# Design review of a minibinder against a Gmad2 immunoglobulin-like domain

The target was a Gmad2 immunoglobulin-like domain-containing protein from Bacillaceae.

Target sequence: MIRDNQVIAGYARAFEANVLYQVVDDNEVVVTNETFTTAEYGAPSYSRFRDSIRFDRQPTTNRGELLGYTRSAMDGSIQDLVQTRVFFG

Starting binder: QEYVPFRNRQPLRPEGPVFIFLEDEEDPAYNERLRALLEKLVAKLNAGEPVKVTVEEDEDDGWPTYYYKVD

Folding the sequences together gives this model.
């Protein structure tokens, strides 16, 4: 179960160490706008990141997704996407 | 524990995606165990070692769980 100020952590291999995330609910409401955080160092090795999620909007469903990803240095396209289940309450 | 479980809506590559988890403020021991497992996995991936991945389908919402073998 997550709420405002939820701590997320993990590992990524990201160009310029920029790891991106957002949170959406099951009605496609964007609960957390696209946000970046900085990993310890950039690609090609995995390194750690840790951040606190801010709710930009209240969720309208009890369930949603946390999206984690990087963007391509070539064209800005989303890469390495994960979509993991979250519960709001 | 010889596997890192990672539940994801999309198919994951063996090289691994962004690995992201929610810290549980009520269970710091869980947070530390998961971090330790991910450190082992990441060390293998950074060294270029092959990592075995198996998949298990979740009956609840159909999202698969990917098990990354760390040992």
């Amino acid at each position: 179960m997550i709420r405002d100020n939820q701590v997320i952590a993990g590992y990524a291999r990201a160009f310029e160490a920029n790891v991106l995330y957002q949170v959406v609910d099951d009605n496609e409401v964007v609960v957390t706008n696209e946000t970046f955080t900085t990993a310890e160092y950039g690609a090609p090795s995995y390194s750690r990141f840790r951040d606190s999620i801010r709710f930009d909007r209240q969720p309208t469903t009890n369930r949603g997704e946390l999206l984690g990803y990087t963007r391509s240095a070539m064209d800005g396209s989303i890469q390495d996407l994960v979509q993991t289940r979250v519960f709001f309450g | 524990q010889e596997y890192v479980p990672f539940r994801n809506r999309q198919p994951l590559r063996p090289e691994g995606p962004v690995f992201i988890f929610l810290e549980d403020e009520e269970d710091p021991a869980y947070n530390e165990r998961l971090r330790a497992l991910l450190e082992k996995l990441v060390a293998k991936l950074n060294a270029g070692e092959p990592v075995k991945v198996t998949v298990e389908e979740d009956e609840d919402d159909g999202w698969p769980t990917y098990y990354y073998k760390v040992d």

All structures and binding effects here were computed rather than measured, and they may be mistaken.

1. The first candidate carried F19Y, in the binder's second strand. F19 lay against target Y46 and made a backbone hydrogen bond with target Y11. When F19Y was introduced, the predicted complex was about as tight as before. Tyrosine kept both contacts and its hydroxyl found no partner, which probably explains the lack of change. The starting design remained the template, the best design so far and the basis of the next candidate.

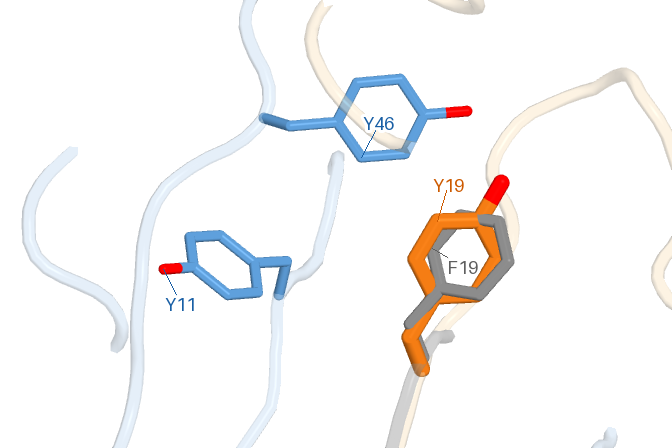
F19Y beside target Y11 and Y46, with the old side chain gray, the new one orange and the target's residues blue. Throughout, dashed lines are the polar contacts of just the one model drawn; the text follows the consensus of the predictions, so the two can differ.

2. R9K changed a binder loop residue that formed a salt bridge with target E65 and met target Q83 through packing and a backbone hydrogen bond. Engineered into the template, the substitution preserved predicted binding. Lysine held on to Q83 but lost the salt bridge, suggesting that this ion pair contributed little. The template stood.

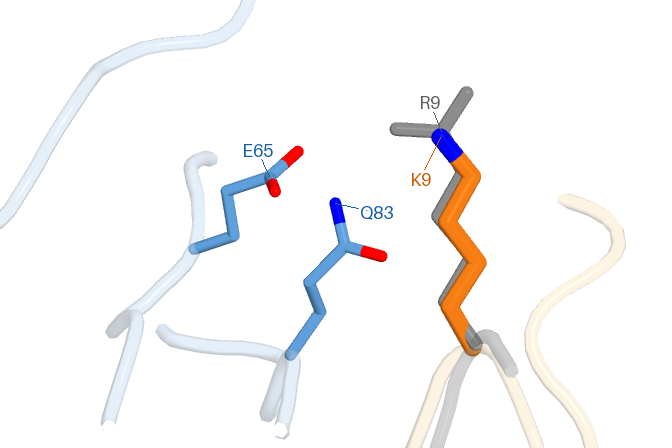
R9K with target E65 and Q83.

3. F19W put a larger ring at the binder position that touched target Y11 and Y46. The modeled interaction with the target was essentially unaffected. Tryptophan lost both contacts and only grazed target A9 and F49, while binder R7, N8 and P17 picked up packing against target F87, Q83 and D80, respectively. Those gains may have offset the loss. The substitution was not kept.

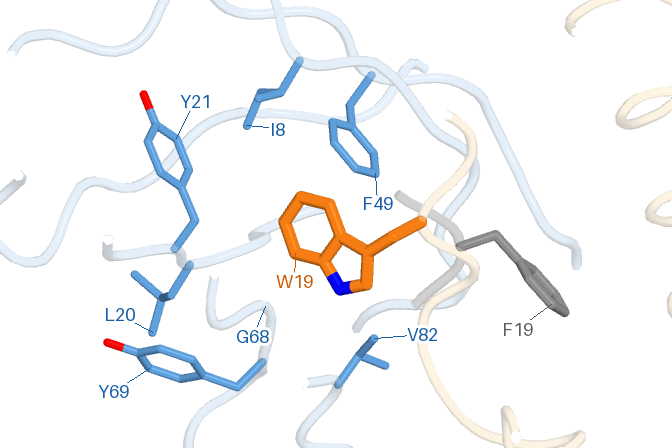
F19W among target residues including I8, F49, Y69 and V82.

4. G16Y added a side chain in the loop before the binder's second strand, where glycine had made a backbone hydrogen bond to target Y46. When it was modeled, the stability of the complex hardly changed. Tyrosine kept that bond and leaned on target R13, but binder E15 lost its backbone hydrogen bond to the same arginine, possibly an even trade. The template was retained.

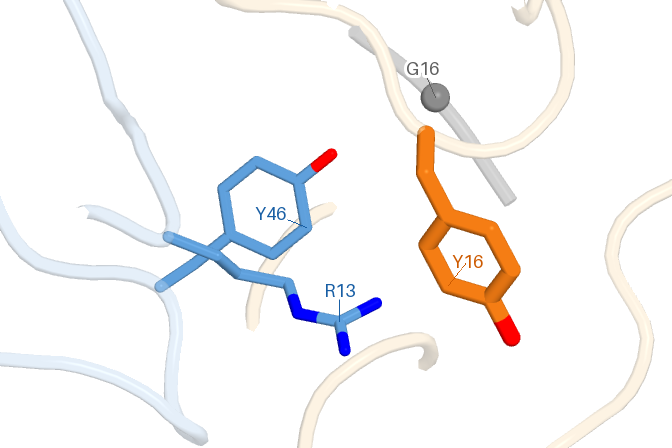
G16Y with target R13 and Y46.

5. This candidate combined V18I and E39L. In the binder's strand, V18 touched target A12, F49, G68 and Y69 and made a backbone hydrogen bond with target D80. In its helix, E39 packed against and hydrogen-bonded to target Y11. With both introduced, the predicted complex was no different overall. I18 kept only Y69, and L39 touched Y11 without the hydrogen bond, while binder P17 gained contacts with target R13 and D80. Both substitutions could have been neutral, or their effects could have cancelled. Neither was carried forward from this candidate.

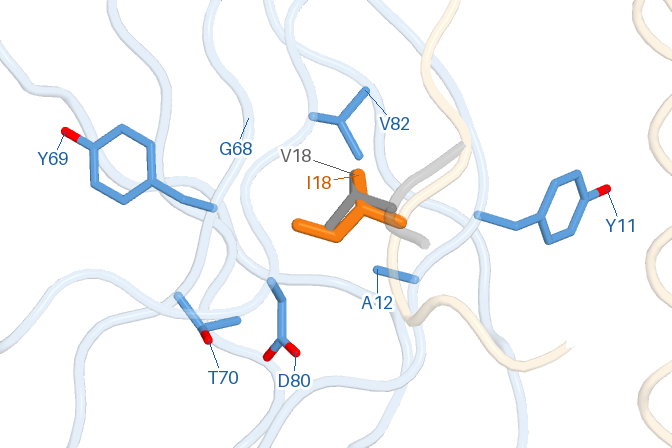
V18I with nearby target residues, including A12, G68, Y69 and D80.

6. G16S was paired with F21Y. Binder G16 bonded to target Y46 through its backbone, while the strand residue F21 lay over target A9 and G10 and made a backbone hydrogen bond with A9. Engineered into the template, the pair tightened predicted binding. Those contacts all survived, Y21 added a hydrogen bond to target R48, and binder P17 gained a backbone bond with target R13 and packing on target D80. A hydroxyl suits a neighboring arginine, and serine may have steadied the loop, but the credit could not be divided. This candidate became the template.

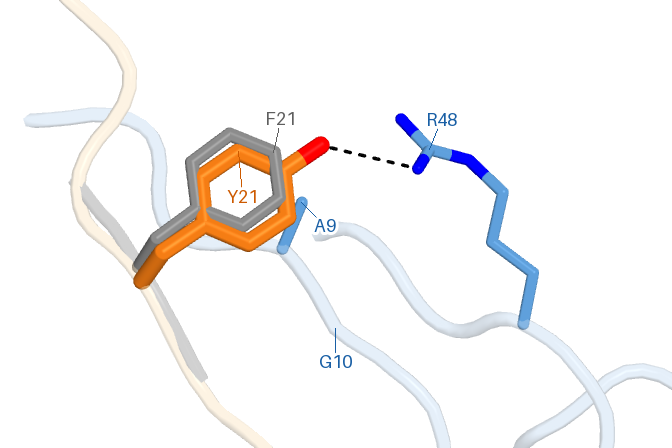
F21Y with target A9, G10 and R48.

7. V18R and R35E came together. Binder V18 now rested on target F49, G68 and Y69, and R35, in the binder's helix, lay against the like-charged target R48. The predicted interaction suffered. E35 formed a salt bridge with R48, and R18 reached hydrogen bonds with target T70 and the backbone of target D80. However, position 18 left F49, binder I20 left target L66, and binder Y21 lost its bond to R48. A long, charged side chain probably fitted poorly in the largely nonpolar site around position 18, though either substitution could have been responsible. Both were dropped.

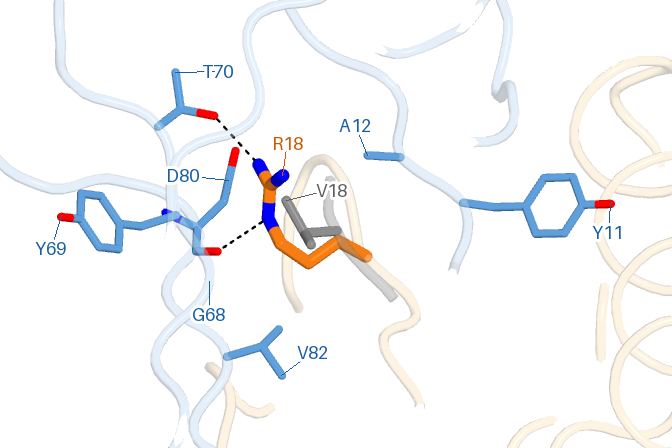
V18R with target residues including A12, Y69, T70, D80 and V82.

8. E23A shortened the residue just past the binder's second strand. E23 formed salt bridges with target R48 and R50, packed against target V7, and made backbone hydrogen bonds to target Q6 and V7. When E23A was modeled, the complex was destabilized. The backbone bonds remained, but the salt bridges and packing disappeared, so the side chain itself appeared to matter, most likely as a negative charge facing two arginines. The template kept E23.

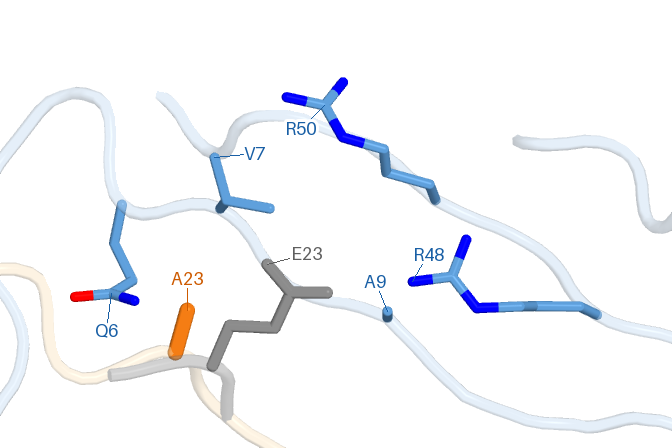
E23A with target Q6, V7, A9, R48 and R50.

9. L45Q placed a polar side chain in the binder's helix, where leucine touched target Y46. With it introduced, the predicted complex was about equally tight. Glutamine also lay against Y46, suggesting that this contact did not demand a strictly hydrophobic residue. The template was unchanged.

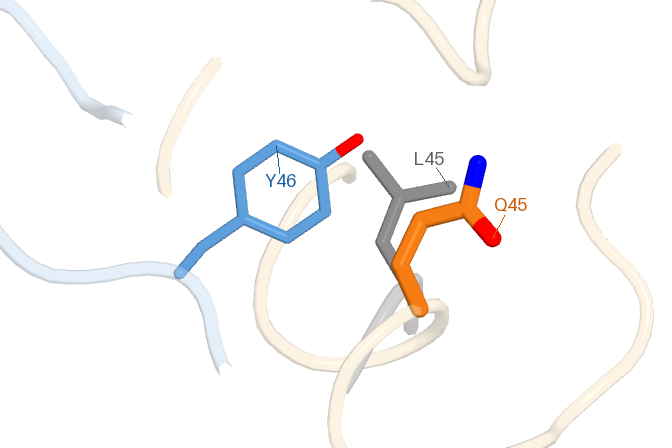
L45Q beside target Y46.

10. Y21L and R35K altered two binder neighbors of target R48. Y21 hydrogen-bonded to it and covered target A9 and G10, while R35 packed against it. Engineered into the template, the pair loosened predicted binding. L21 kept only the backbone bond with A9, K35 made no consistent contact, and binder V18 slipped away from target G68 and Y69. The combined loss of packing was a plausible cause, but it could not be assigned to one substitution. Neither was kept.

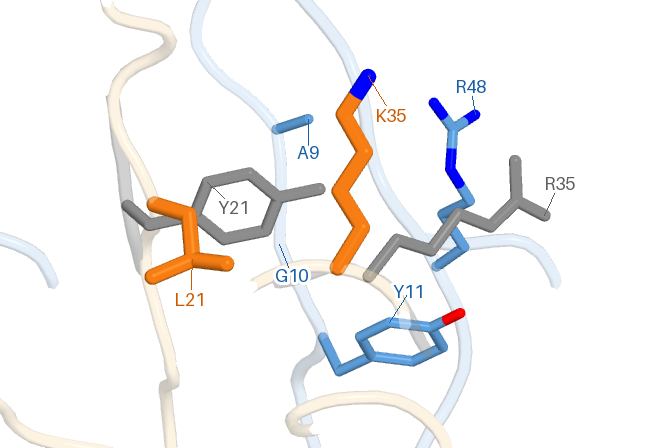
Y21L and R35K with target A9, G10, Y11 and R48.

11. V18I was tried alone, on the template containing S16 and Y21, where the binder's valine touched target F49, G68 and Y69. The predicted interaction benefited. Isoleucine kept F49 and Y69 and exchanged G68 for target V82, while binder R7 and R9 gained backbone hydrogen bonds with target R85 and Q83. One more carbon probably filled the nonpolar site better while preserving the branched shape that suits a strand. In candidate 5, E39L or the different background may have hidden this benefit. The V18I variant became the template.

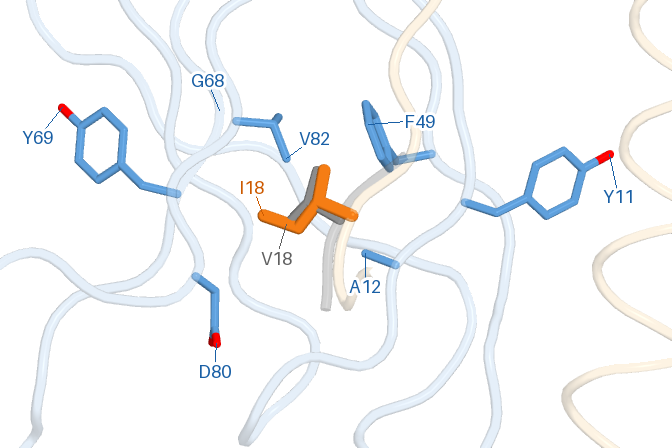
V18I with target residues including F49, G68, Y69 and V82.

12. Q10K introduced a positive charge in a binder loop, where glutamine rested against target Q83. When it was modeled, the complex was largely unaffected. Lysine only brushed Q83, so close packing there seemed dispensable. The template kept Q10.

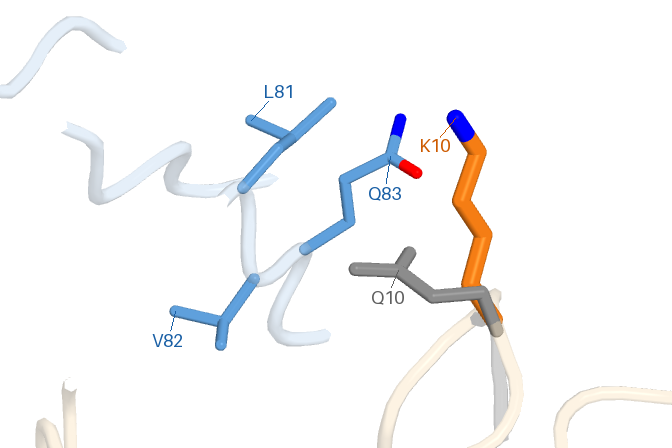
Q10K near target L81, V82 and Q83.

13. Q10E was combined with I18A. Binder Q10 touched target Q83, and I18 sat against target F49, Y69 and V82. With the pair introduced, the predicted complex was weaker. E10 had no lasting contact, and A18 gave up all three partners and touched only target A12. Alanine was probably too small for this site, although the glutamate may also have contributed. Both substitutions were discarded.

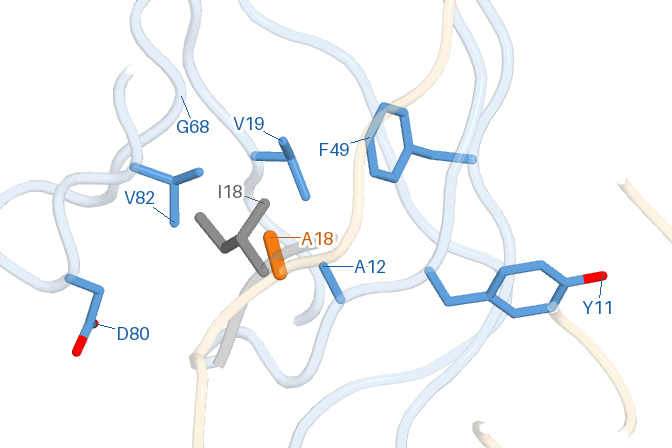
I18A with target residues including A12, F49 and V82.

14. Q10N shortened the binder side chain beside target Q83 by one carbon. Engineered into the template, it loosened predicted binding. Asparagine had no steady contact with the target, binder R7 lost its backbone bond and packing with target R85, and binder N8 lost its hydrogen bond to the Q83 backbone. Since lysine had been tolerated with little contact, a shift in the surrounding loop seemed a better explanation than the loss of packing alone. The template stood.

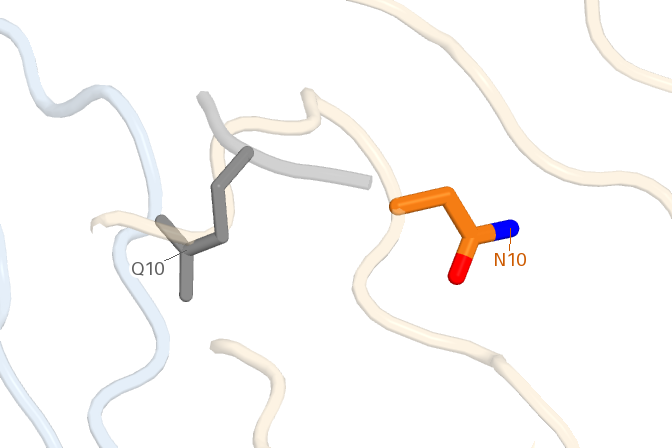
Q10N, with the old binder laid onto the new pose and no target residue close enough to be drawn.

15. This candidate carried Y21W and E23V. Binder Y21 covered target A9 and G10 and hydrogen-bonded to target R48, while E23 touched target V7 and formed salt bridges with target R48 and R50. The modeled interaction suffered. W21 extended its packing to target Y11 and V23 still touched V7, but the hydrogen bond to R48 and both salt bridges were gone. As with E23A, removing the acid was a likely cause, leaving the effect of tryptophan uncertain. Neither was carried forward.

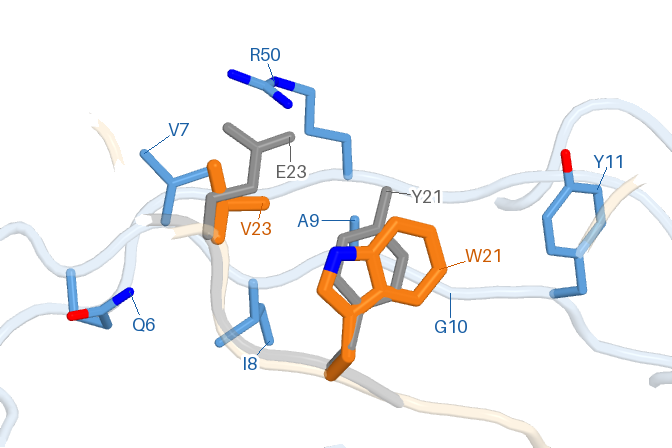
Y21W and E23V with target residues including V7, A9, G10, Y11 and R50.

16. Y21K and L45I replaced the binder's tyrosine at target A9, G10 and R48 and its leucine at target Y46. When the pair was modeled, the complex was about as stable as the template's. I45 still touched Y46, while K21 kept only the backbone bond with A9. New packing by binder L12 on target V82 and by binder E23 on A9 may have compensated, but the contacts did not clearly explain why lysine was tolerated. The ring at position 21 therefore seemed replaceable, at least in this pairing. The template stayed as it was.

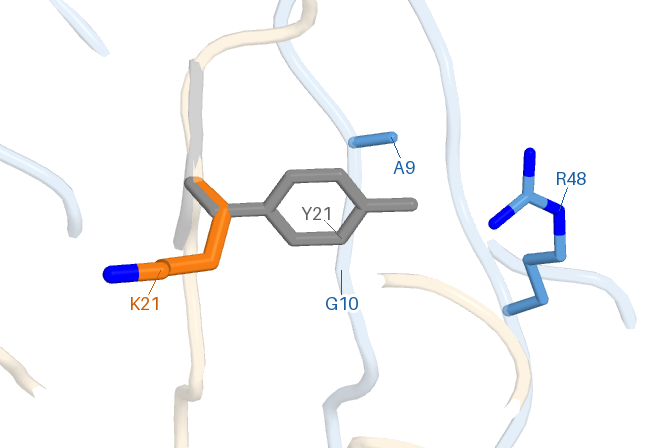
Y21K with target A9, G10 and R48.

17. E15D and W63Y changed two separate binder loops. E15 made backbone hydrogen bonds to target R13 and Y46, and W63 lay across target E65, Q83, T84 and R85. With both introduced, the predicted complex was tighter. D15 kept the Y46 bond and formed a salt bridge with target R13. Y63 gave up Q83 but retained the other three contacts and added a hydrogen bond to E65. Each thus gained a polar partner, and either or both could have produced the improvement. Both were kept.

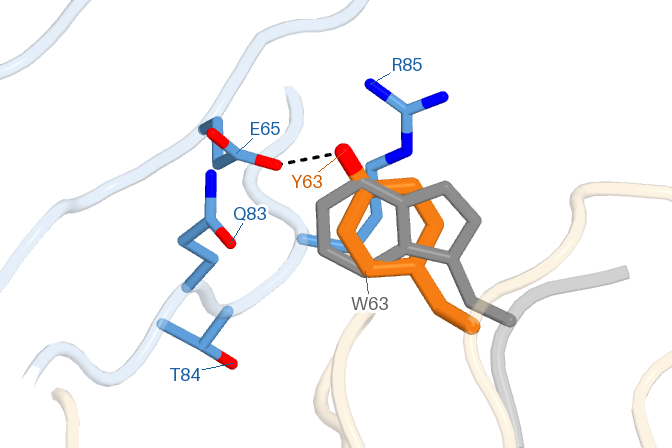
W63Y with target E65, Q83, T84 and R85.

Candidate 17 was the best design overall, carrying E15D, G16S, V18I, F21Y and W63Y. It was predicted to bind far better than the starting design, and its interface was modeled with confidence.

Final binder: QEYVPFRNRQPLRPDSPIFIYLEDEEDPAYNERLRALLEKLVAKLNAGEPVKVTVEEDEDDGYPTYYYKVD

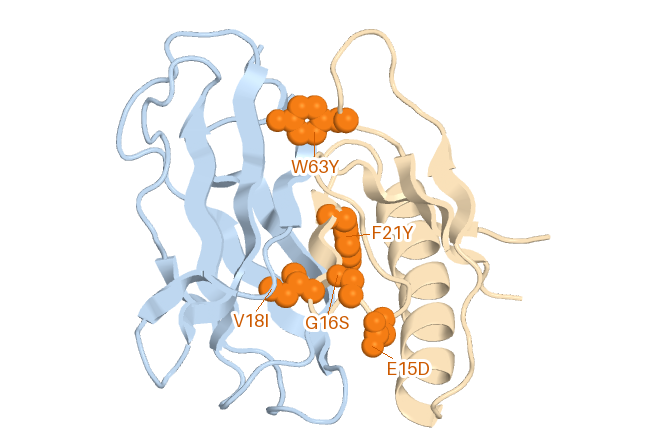
The whole final complex, with the target pale blue, the binder pale orange and the side chains that differ from the start shown as orange spheres.

The predictions favored a binder strand paired with the target's backbone, through binder F19, Y21 and E23 opposite target Y11, A9 and V7. The clearest side-chain preferences were a branched hydrophobic residue at binder position 18, best met by isoleucine near target Y69 and V82, and an acid at position 23, facing target R48 and R50. Binder I20, against target I8, F49 and L66, and the helix residues L38 and V42, against target Y11, supplied further nonpolar packing but were never varied.

Around that core, the models favored polar groups matched to the target's charges: binder D15 with target R13, Y21 with target R48, and Y63 with target E65. These substitutions, like G16S, were adopted only in pairs, so their individual value remained uncertain. Binder position 19 accepted all three aromatic residues tried, position 9 accepted lysine, and position 45 accepted glutamine or isoleucine.

The predictions argued against removing the acid at binder position 23 or shortening Q10 to asparagine, which appeared to unsettle the loop along target Q83 to R85. With less certainty, because each came with a second substitution, they also argued against alanine or arginine at binder position 18 and against replacing binder R35, despite its like charge beside target R48.